# Fitting a minibinder to a strand of the nitrite reductase small subunit

An exposed strand poses a mixed chemical problem: its backbone offers hydrogen bonds, while its nonpolar side chains lie close to polar groups that are costly to strip of water. The site here was such a surface on the nitrite reductase (NADH) small subunit from Actinomycetes.

Target sequence: MKITPGEGAVDWIRVCALDAVPRDGAVAVLVGDAQVTVVRLADDTLYAVSHRDPVSGANVMARGIVGSATVDGVEVPTITSPMFKQVYDLRDGRCLTDRGAVLATWEVRLHGGDVEIGPTRVGAGSATAADGPTDTEVATTS

Starting 64-residue minibinder: GVEYLAIEKLSDDTYRLIAKIDGTIKSDIVEFVSDNPLVLIDMEGDFDTEILKEFREMIKKLRQ

Modelled complex:
């Protein structure tokens, strides 16, 4: 299942200059057939996730709050939806507050001062929520 | 029900997009970067992706 990047024509799509993305903030873009939120951390690390919040159904993620959370003893970067306060891990899109929700992700890079977005992917291996920490009221009361 | 109402050019690369969706008039402001990406500057409209794709095609035609 490994993609061989050096041979595949990964068609990177230039979306904006890095400085157009506020640090600890985000911008939204329409790229191909998707609305994508590009997140820039304070150290200029970039993430690209779906602009559509899968829990609320609204196109709002670029208005979310960038932060961090500790998961299994590891600090991970997050974005929190402004609608129902769902918290998503920016690395793979898993929702830390609703185990059934996943935010789609894209490859993103800085190239020559520009933000570029690549092919769509939701976490590696179908990013089904690994049995992660379940300490947050996971007894579903369906 | 989508009615595409207007594309208002605000600058060389910036457009206000106006549509009526489910009876409500909504607008976004976008920047045209190339044939593919639009940057969403003002996202008040919460436009569905298909609506934005239609606007992208219309902007491309306006720029020809």
């Amino acid at each position: 299942m490994k993609i061989t990047p050096g041979e595949g024509a990964v068609d990177w799509i230039r979306v904006c200059a890095l400085d157009a993305v506020p640090r600890d903030g985000a911008v939204a873009v329409l790229v191909g057939d998707a609305q994508v939120t590009v997140v820039r951390l304070a150290d200029d690390t970039l993430y690209a996730v779906s602009h559509r919040d899968p829990v609320s159904g609204a196109n709002v993620m670029a208005r979310g709050i960038v932060g961090s959370a500790t998961v299994d003893g590891v600090e991970v970067p997050t974005i929190t939806s402004p609608m129902f306060k769902q918290v998503y891990d920016l690395r793979d899109g898993r929702c830390l507050t609703d185990r059934g929700a996943v935010l789609a992700t894209w490859e993103v890079r800085l190239h020559g001062g520009d933000v570029e977005i690549g092919p769509t992917r939701v976490g590696a291996g179908s990013a089904t929520a690994a049995d992660g920490p379940t300490d947050t009221e996971v007894a579903t009361t369906s | 029900g989508v009615e595409y109402l207007a594309i208002e050019k605000l600058s060389d690369d910036t457009y206000r997009l106006i549509a009526k969706i489910d009876g409500t008039i909504k607008s976004d402001i976008v920047e045209f970067v190339s044939d593919n990406p639009l940057v969403l500057i003002d996202m008040e409209g919460d436009f569905d992706t298909e609506i934005l794709k239609e606007f992208r095609e219309m902007i491309k035609k306006l720029r020809q």

All structures and binding effects were predicted by computation, not measured in a laboratory. Initially, the binder's fourth strand paired with target A28 and L30, and the following loop and helix reached target D33, Q35 and N59. Each trial mutated the baseline, the best design so far. Residues are the binder's unless assigned to the target.

## Trial 1: D48->Y and T49->R

Loop residue D48 grazed target Q35 and N59, while helix residue T49 touched target D33 and hydrogen-bonded to target Q35. The predicted outcome was a large loss of binding. No reliable pose emerged, leaving the cause uncertain.

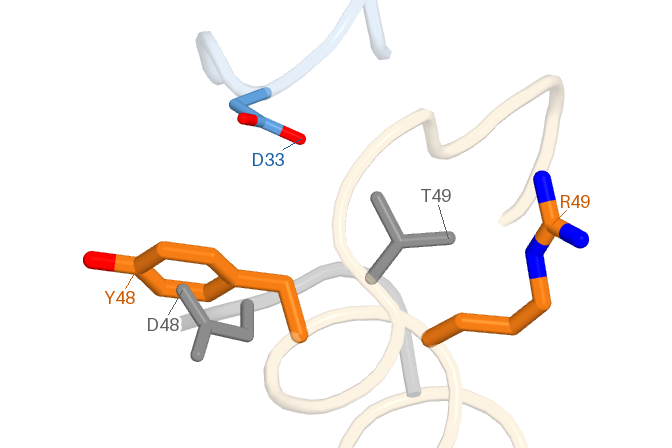
T49->R and D48->Y near target D33, with the old binder overlaid on the new pose, old side chains gray, new ones orange and target residues blue. Only one of the repeated predictions is pictured each time, with dashes for its possible hydrogen bonds; the description keeps to bonds found in a majority of the models.

## Trial 2: L38->I and D46->R

Strand residue L38 paired with and lay against target L30; loop residue D46 hydrogen-bonded to target N59. The modelled grip was about as tight as before. Isoleucine, similarly sized and nonpolar, preserved the strand contacts, while arginine touched target V60 instead, perhaps offsetting the lost bonds.

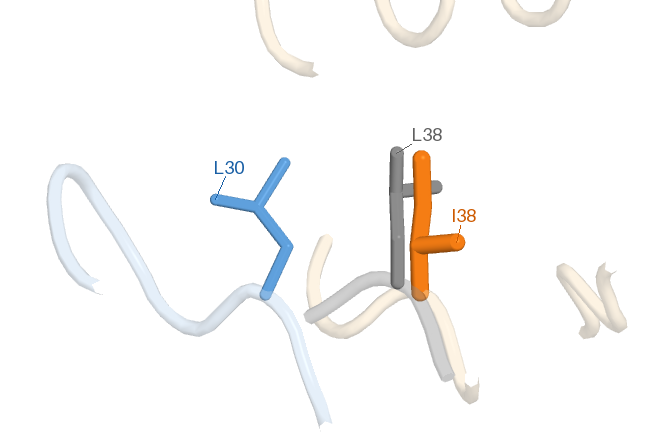
L38->I beside target L30.

## Trial 3: N36->L and L40->Y

Loop residue N36 hydrogen-bonded to the backbone of target G32, and strand residue L40 paired with target A28. The computed verdict was unfavorable. Tyrosine kept the pairing and bonded to target Q35, but leucine traded its hydrogen bond for contact with target R14, possibly loosening the loop.

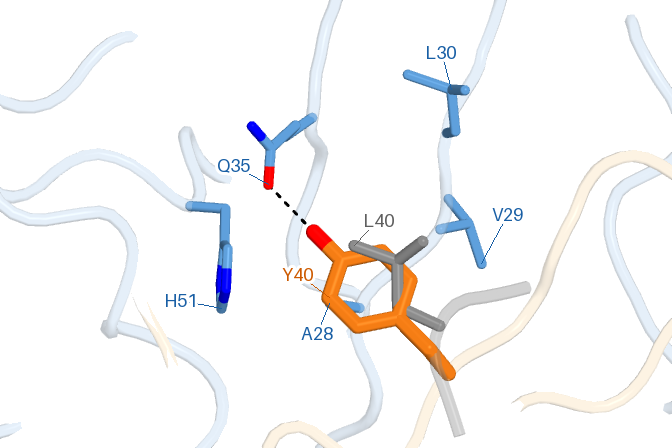
L40->Y among target A28, L30 and Q35.

## Trial 4: N36->L and T49->Y

N36 and T49 hydrogen-bonded to target G32 and Q35, respectively. Predicted binding was far weaker than the baseline's. The pose was unreliable, as in the earlier trial with a bulky residue at 49, hinting at limited room there.

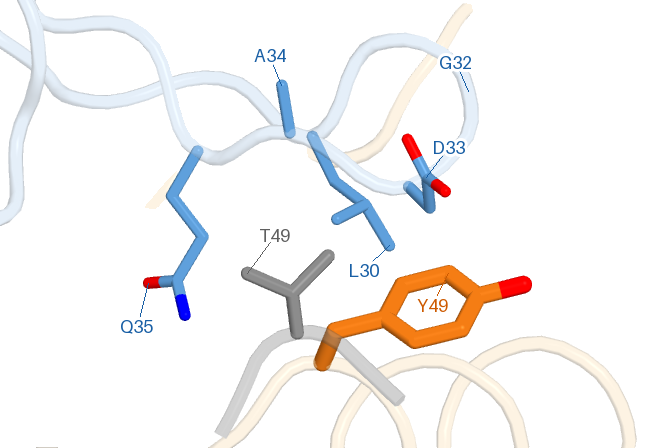
T49->Y near target D33, A34 and Q35.

## Trial 5: V39->L and F47->L

Strand residue V39 rested on target V29, and the loop backbone at F47 bonded to target Q35 and N59. The result was a predicted gain in binding, and both mutations were kept. L39 reached target V27, perhaps helped by its length, while L47 retained only the bond to target Q35. D46 also gained a salt bridge to target R63, further obscuring the cause.

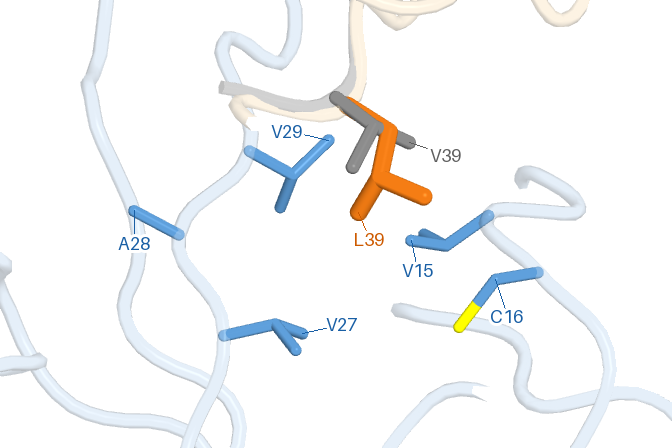
V39->L among target C16, V27 and V29.

## Trial 6: P37->A and D48->S

P37, opening the fourth strand, touched target I13; D48 only skirted the target. The modelled grip tightened, and both mutations joined the baseline. Alanine met target V15, serine stayed peripheral, and N36 now paired backbone to backbone with target G32. Removing proline's constraint may have let the strand settle.

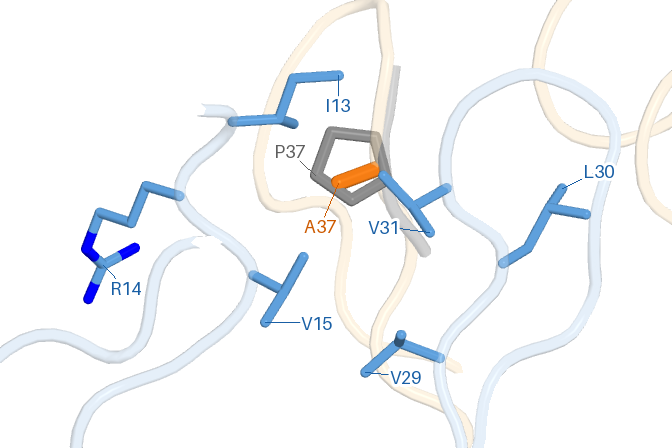
P37->A near target I13, V15 and V31.

## Trial 7: S34->E and N36->W

S34, on the third strand, brushed target R14, while N36 touched target I13 and paired with target G32. The prediction was unfavorable. Tryptophan kept those contacts, and glutamate added others with target I13 and R14, so the contacts did not explain the decline.

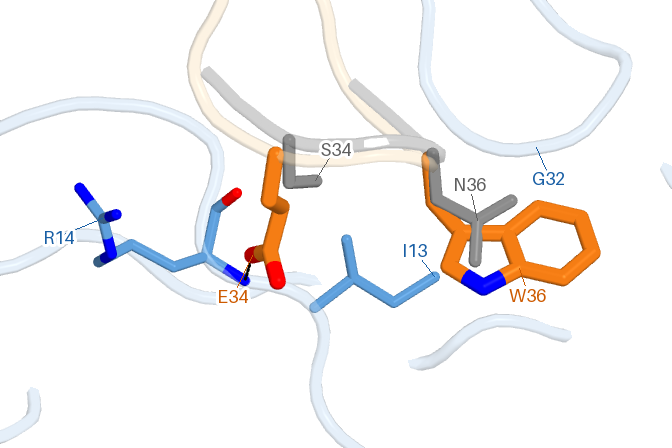
N36->W and S34->E beside target I13, R14 and G32.

## Trial 8: L40->I and T49->H

L40 lay against target A28 and V29, and T49 bonded to target Q35. Computed binding fell below the baseline's. Isoleucine reproduced leucine's contacts, but histidine lost the hydrogen bond, making position 49 the likelier cause.

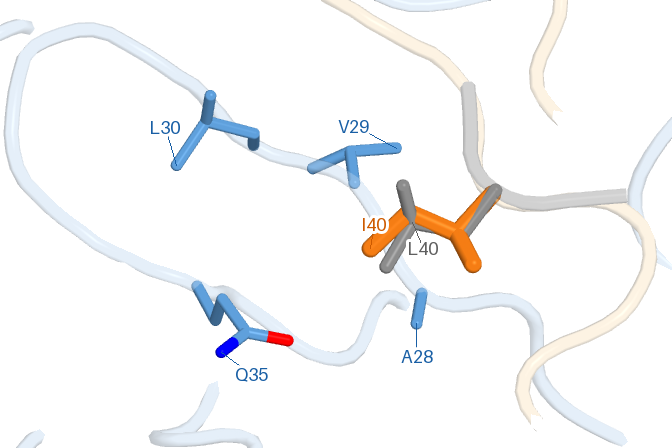
L40->I beside target A28 and V29.

## Trial 9: A37->L and L52->M

A37 touched target V15, and helix residue L52 covered target L30 and Q35. The outcome was a predicted loss of binding. L37 additionally reached target V29 and V31, but neighboring V33, N36 and L39 shed contacts, suggesting crowding. Methionine also left target Q35.

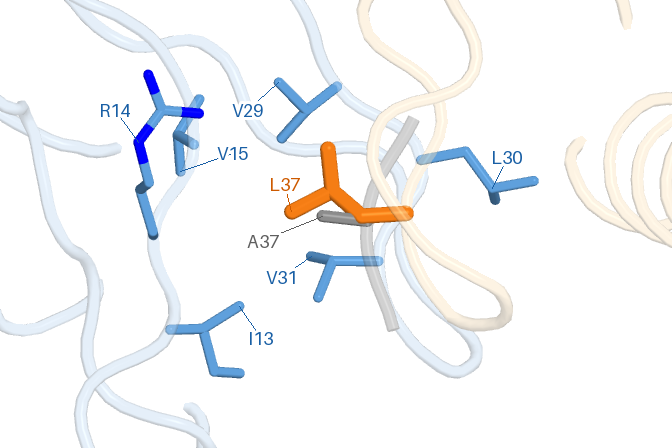
A37->L among target V15, V29 and V31.

## Trial 10: S34->A and L40->F

S34 skimmed target R14, while L40 sat on target A28 and V29. The expected grip was essentially unchanged. Alanine made no lasting contact, and phenylalanine preserved both pairing and packing, so position 40 apparently had room for a nonpolar ring.

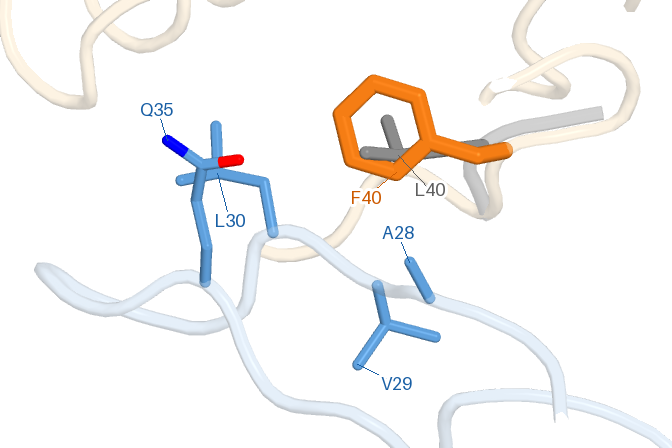
L40->F near target A28, V29 and Q35.

## Trial 11: A37->L, L38->W and K53->H

A37 and L38 contacted target V15 and L30, respectively; helix residue K53 touched target L30 and formed a salt bridge with target D33. The computed verdict was strongly unfavorable. Histidine hydrogen-bonded to target G32 and D33 but left target L30. L37 and W38 kept their partners while neighbors lost theirs, again suggesting excess bulk.

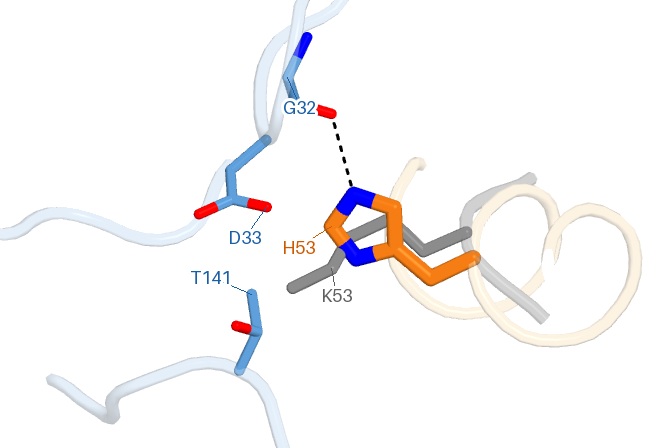
K53->H near target G32 and D33, with the old binder overlaid on the new pose.

## Trial 12: L52->S and K53->Y

Both helix residues leaned on target L30, with K53 also bridging to target D33. Predicted binding was much weaker than the baseline's. Serine still touched target L30 and bonded to target Q35, but T49 lost its own bond there and tyrosine scarcely engaged. The helix probably sat less snugly.

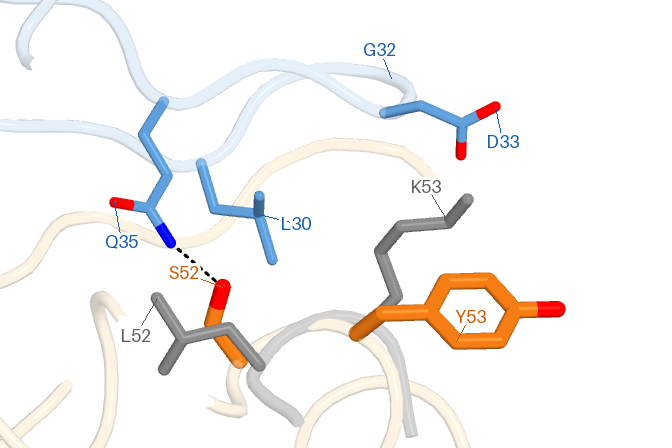
K53->Y and L52->S near target L30, D33 and Q35.

## Trial 13: V33->S and L47->F

V33, on the third strand, rested against target R14 and V15, and the L47 backbone bonded to target Q35. The predicted outcome was no real change. Serine hydrogen-bonded to both of valine's partners, perhaps compensating for its smaller nonpolar surface. Phenylalanine kept the backbone bond.

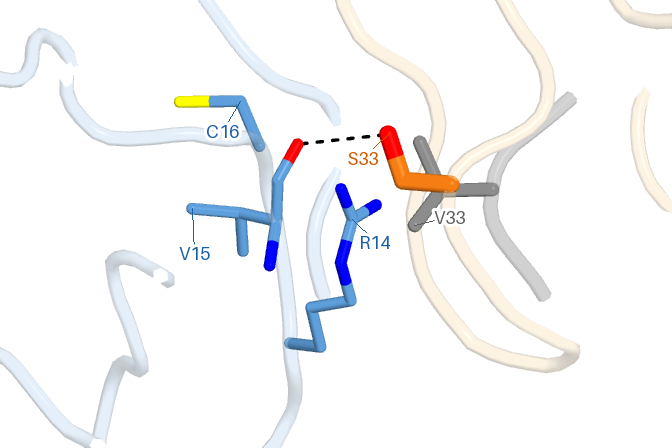
V33->S beside target R14, V15 and C16.

## Trial 14: L38->F, L40->R and D46->H

The leucines covered target A28, V29 and L30, while D46 now only grazed target N59. The modelled grip was far looser. Strand pairing survived and phenylalanine still met target L30, but arginine lost the packing at 40 and histidine had no stable partner. Charge on this nonpolar patch was plausibly costly.

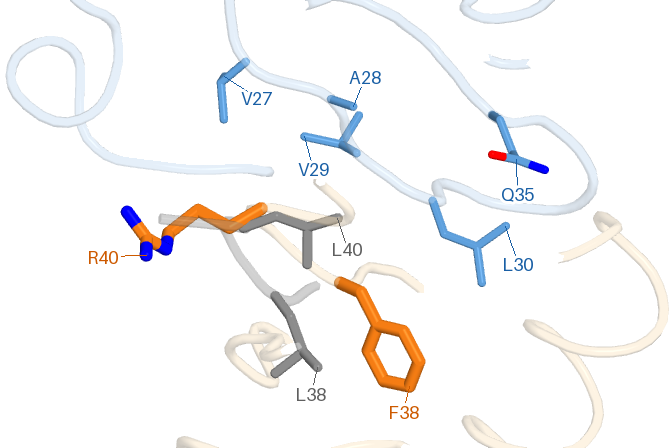
L40->R and L38->F against target A28, V29 and L30.

## Trial 15: L39->N, K53->Q and L62->A

L39 contacted target C16 and V27, K53 bridged to target D33, and helix residue L62 had no lasting target contact. The prediction was sharply unfavorable. Glutamine hydrogen-bonded to target D33 and alanine remained uninvolved, but asparagine hardly engaged, probably being too short and polar for leucine's patch.

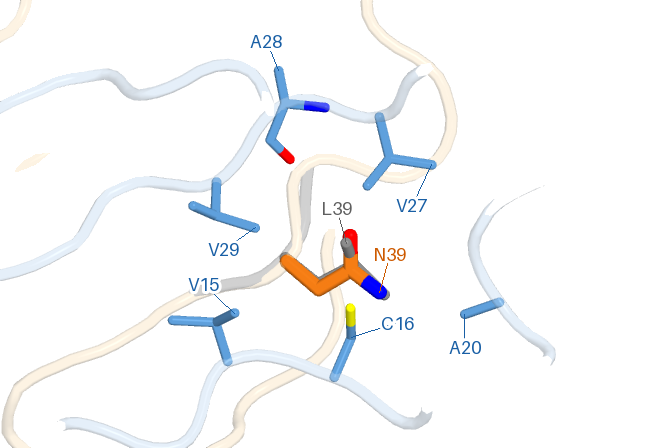
L39->N among target C16, V27 and V29.

## Trial 16: D28->G, N36->S and K53->I

D28, on the third strand, lacked a steady target partner; N36 met target I13 and G32, and K53 met target L30 and D33. Predicted binding was stronger than the baseline's, and all three mutations were kept. Glycine stayed uninvolved, serine preserved the loop contacts, and isoleucine retained the packing without the salt bridge. D46 also re-engaged target N59. Packing at 53 may have mattered more than charge, though no mutation was isolated.

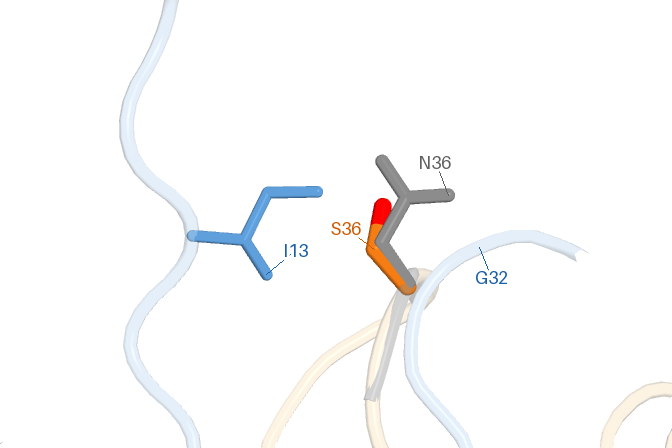
N36->S beside target I13 and G32.

## Trial 17: S48->P and I53->V

S48 brushed target Q35 and N59, and I53 lay against target L30 and D33. The computed outcome was little change in binding. Proline remained peripheral and valine touched only target L30, while R56 gained a possibly compensating salt bridge to target D33.

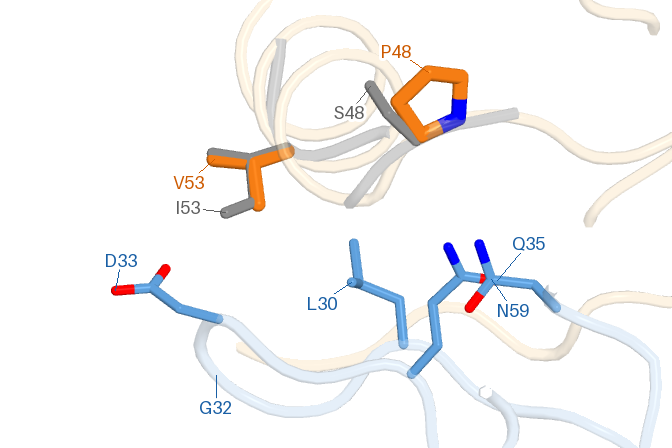
I53->V and S48->P near target L30, D33, Q35 and N59.

## What the target asks of a binder

The best design came from trial 16 and carried D28->G, N36->S, P37->A, V39->L, F47->L, D48->S and K53->I. It was predicted to bind far better than the start, with a confidently modelled interface.

Final sequence: GVEYLAIEKLSDDTYRLIAKIDGTIKSGIVEFVSDSALLLIDMEGDLSTEILIEFREMIKKLRQ

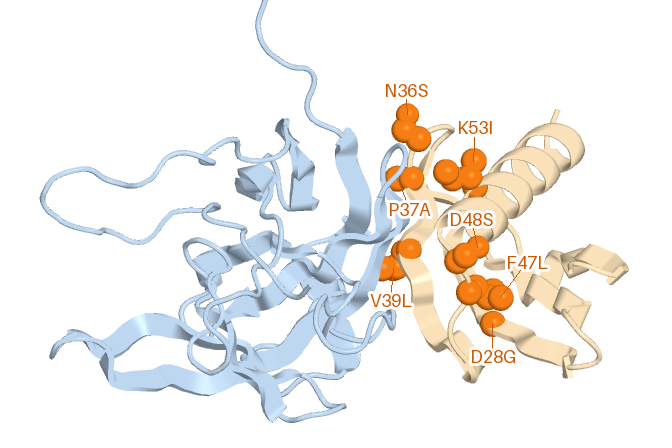
The final complex, with the target pale blue, the binder pale orange and side chains changed from the start as orange spheres.

Because mutations came in groups, individual preferences remain inferences. The predictions favored a strand pairing through 38 and 40 with target L30 and A28, carrying leucine or isoleucine at 38, leucine at 39, and leucine or phenylalanine at 40. Small residues suited 36 and 37, beside target G32 and V15. In the following loop, D46 bonded to target N59, and the backbone at 47 held target Q35 with either leucine or phenylalanine.

On the helix, the predictions favored T49 bonding to target Q35, with L52 and a branched nonpolar residue at 53 joining the unmutated R56 over target L30. They disfavored designs with bulky residues at 36, 37 or 49, aromatic rings at 38 or 53, small polar residues at 39 or 52, or arginine at 40.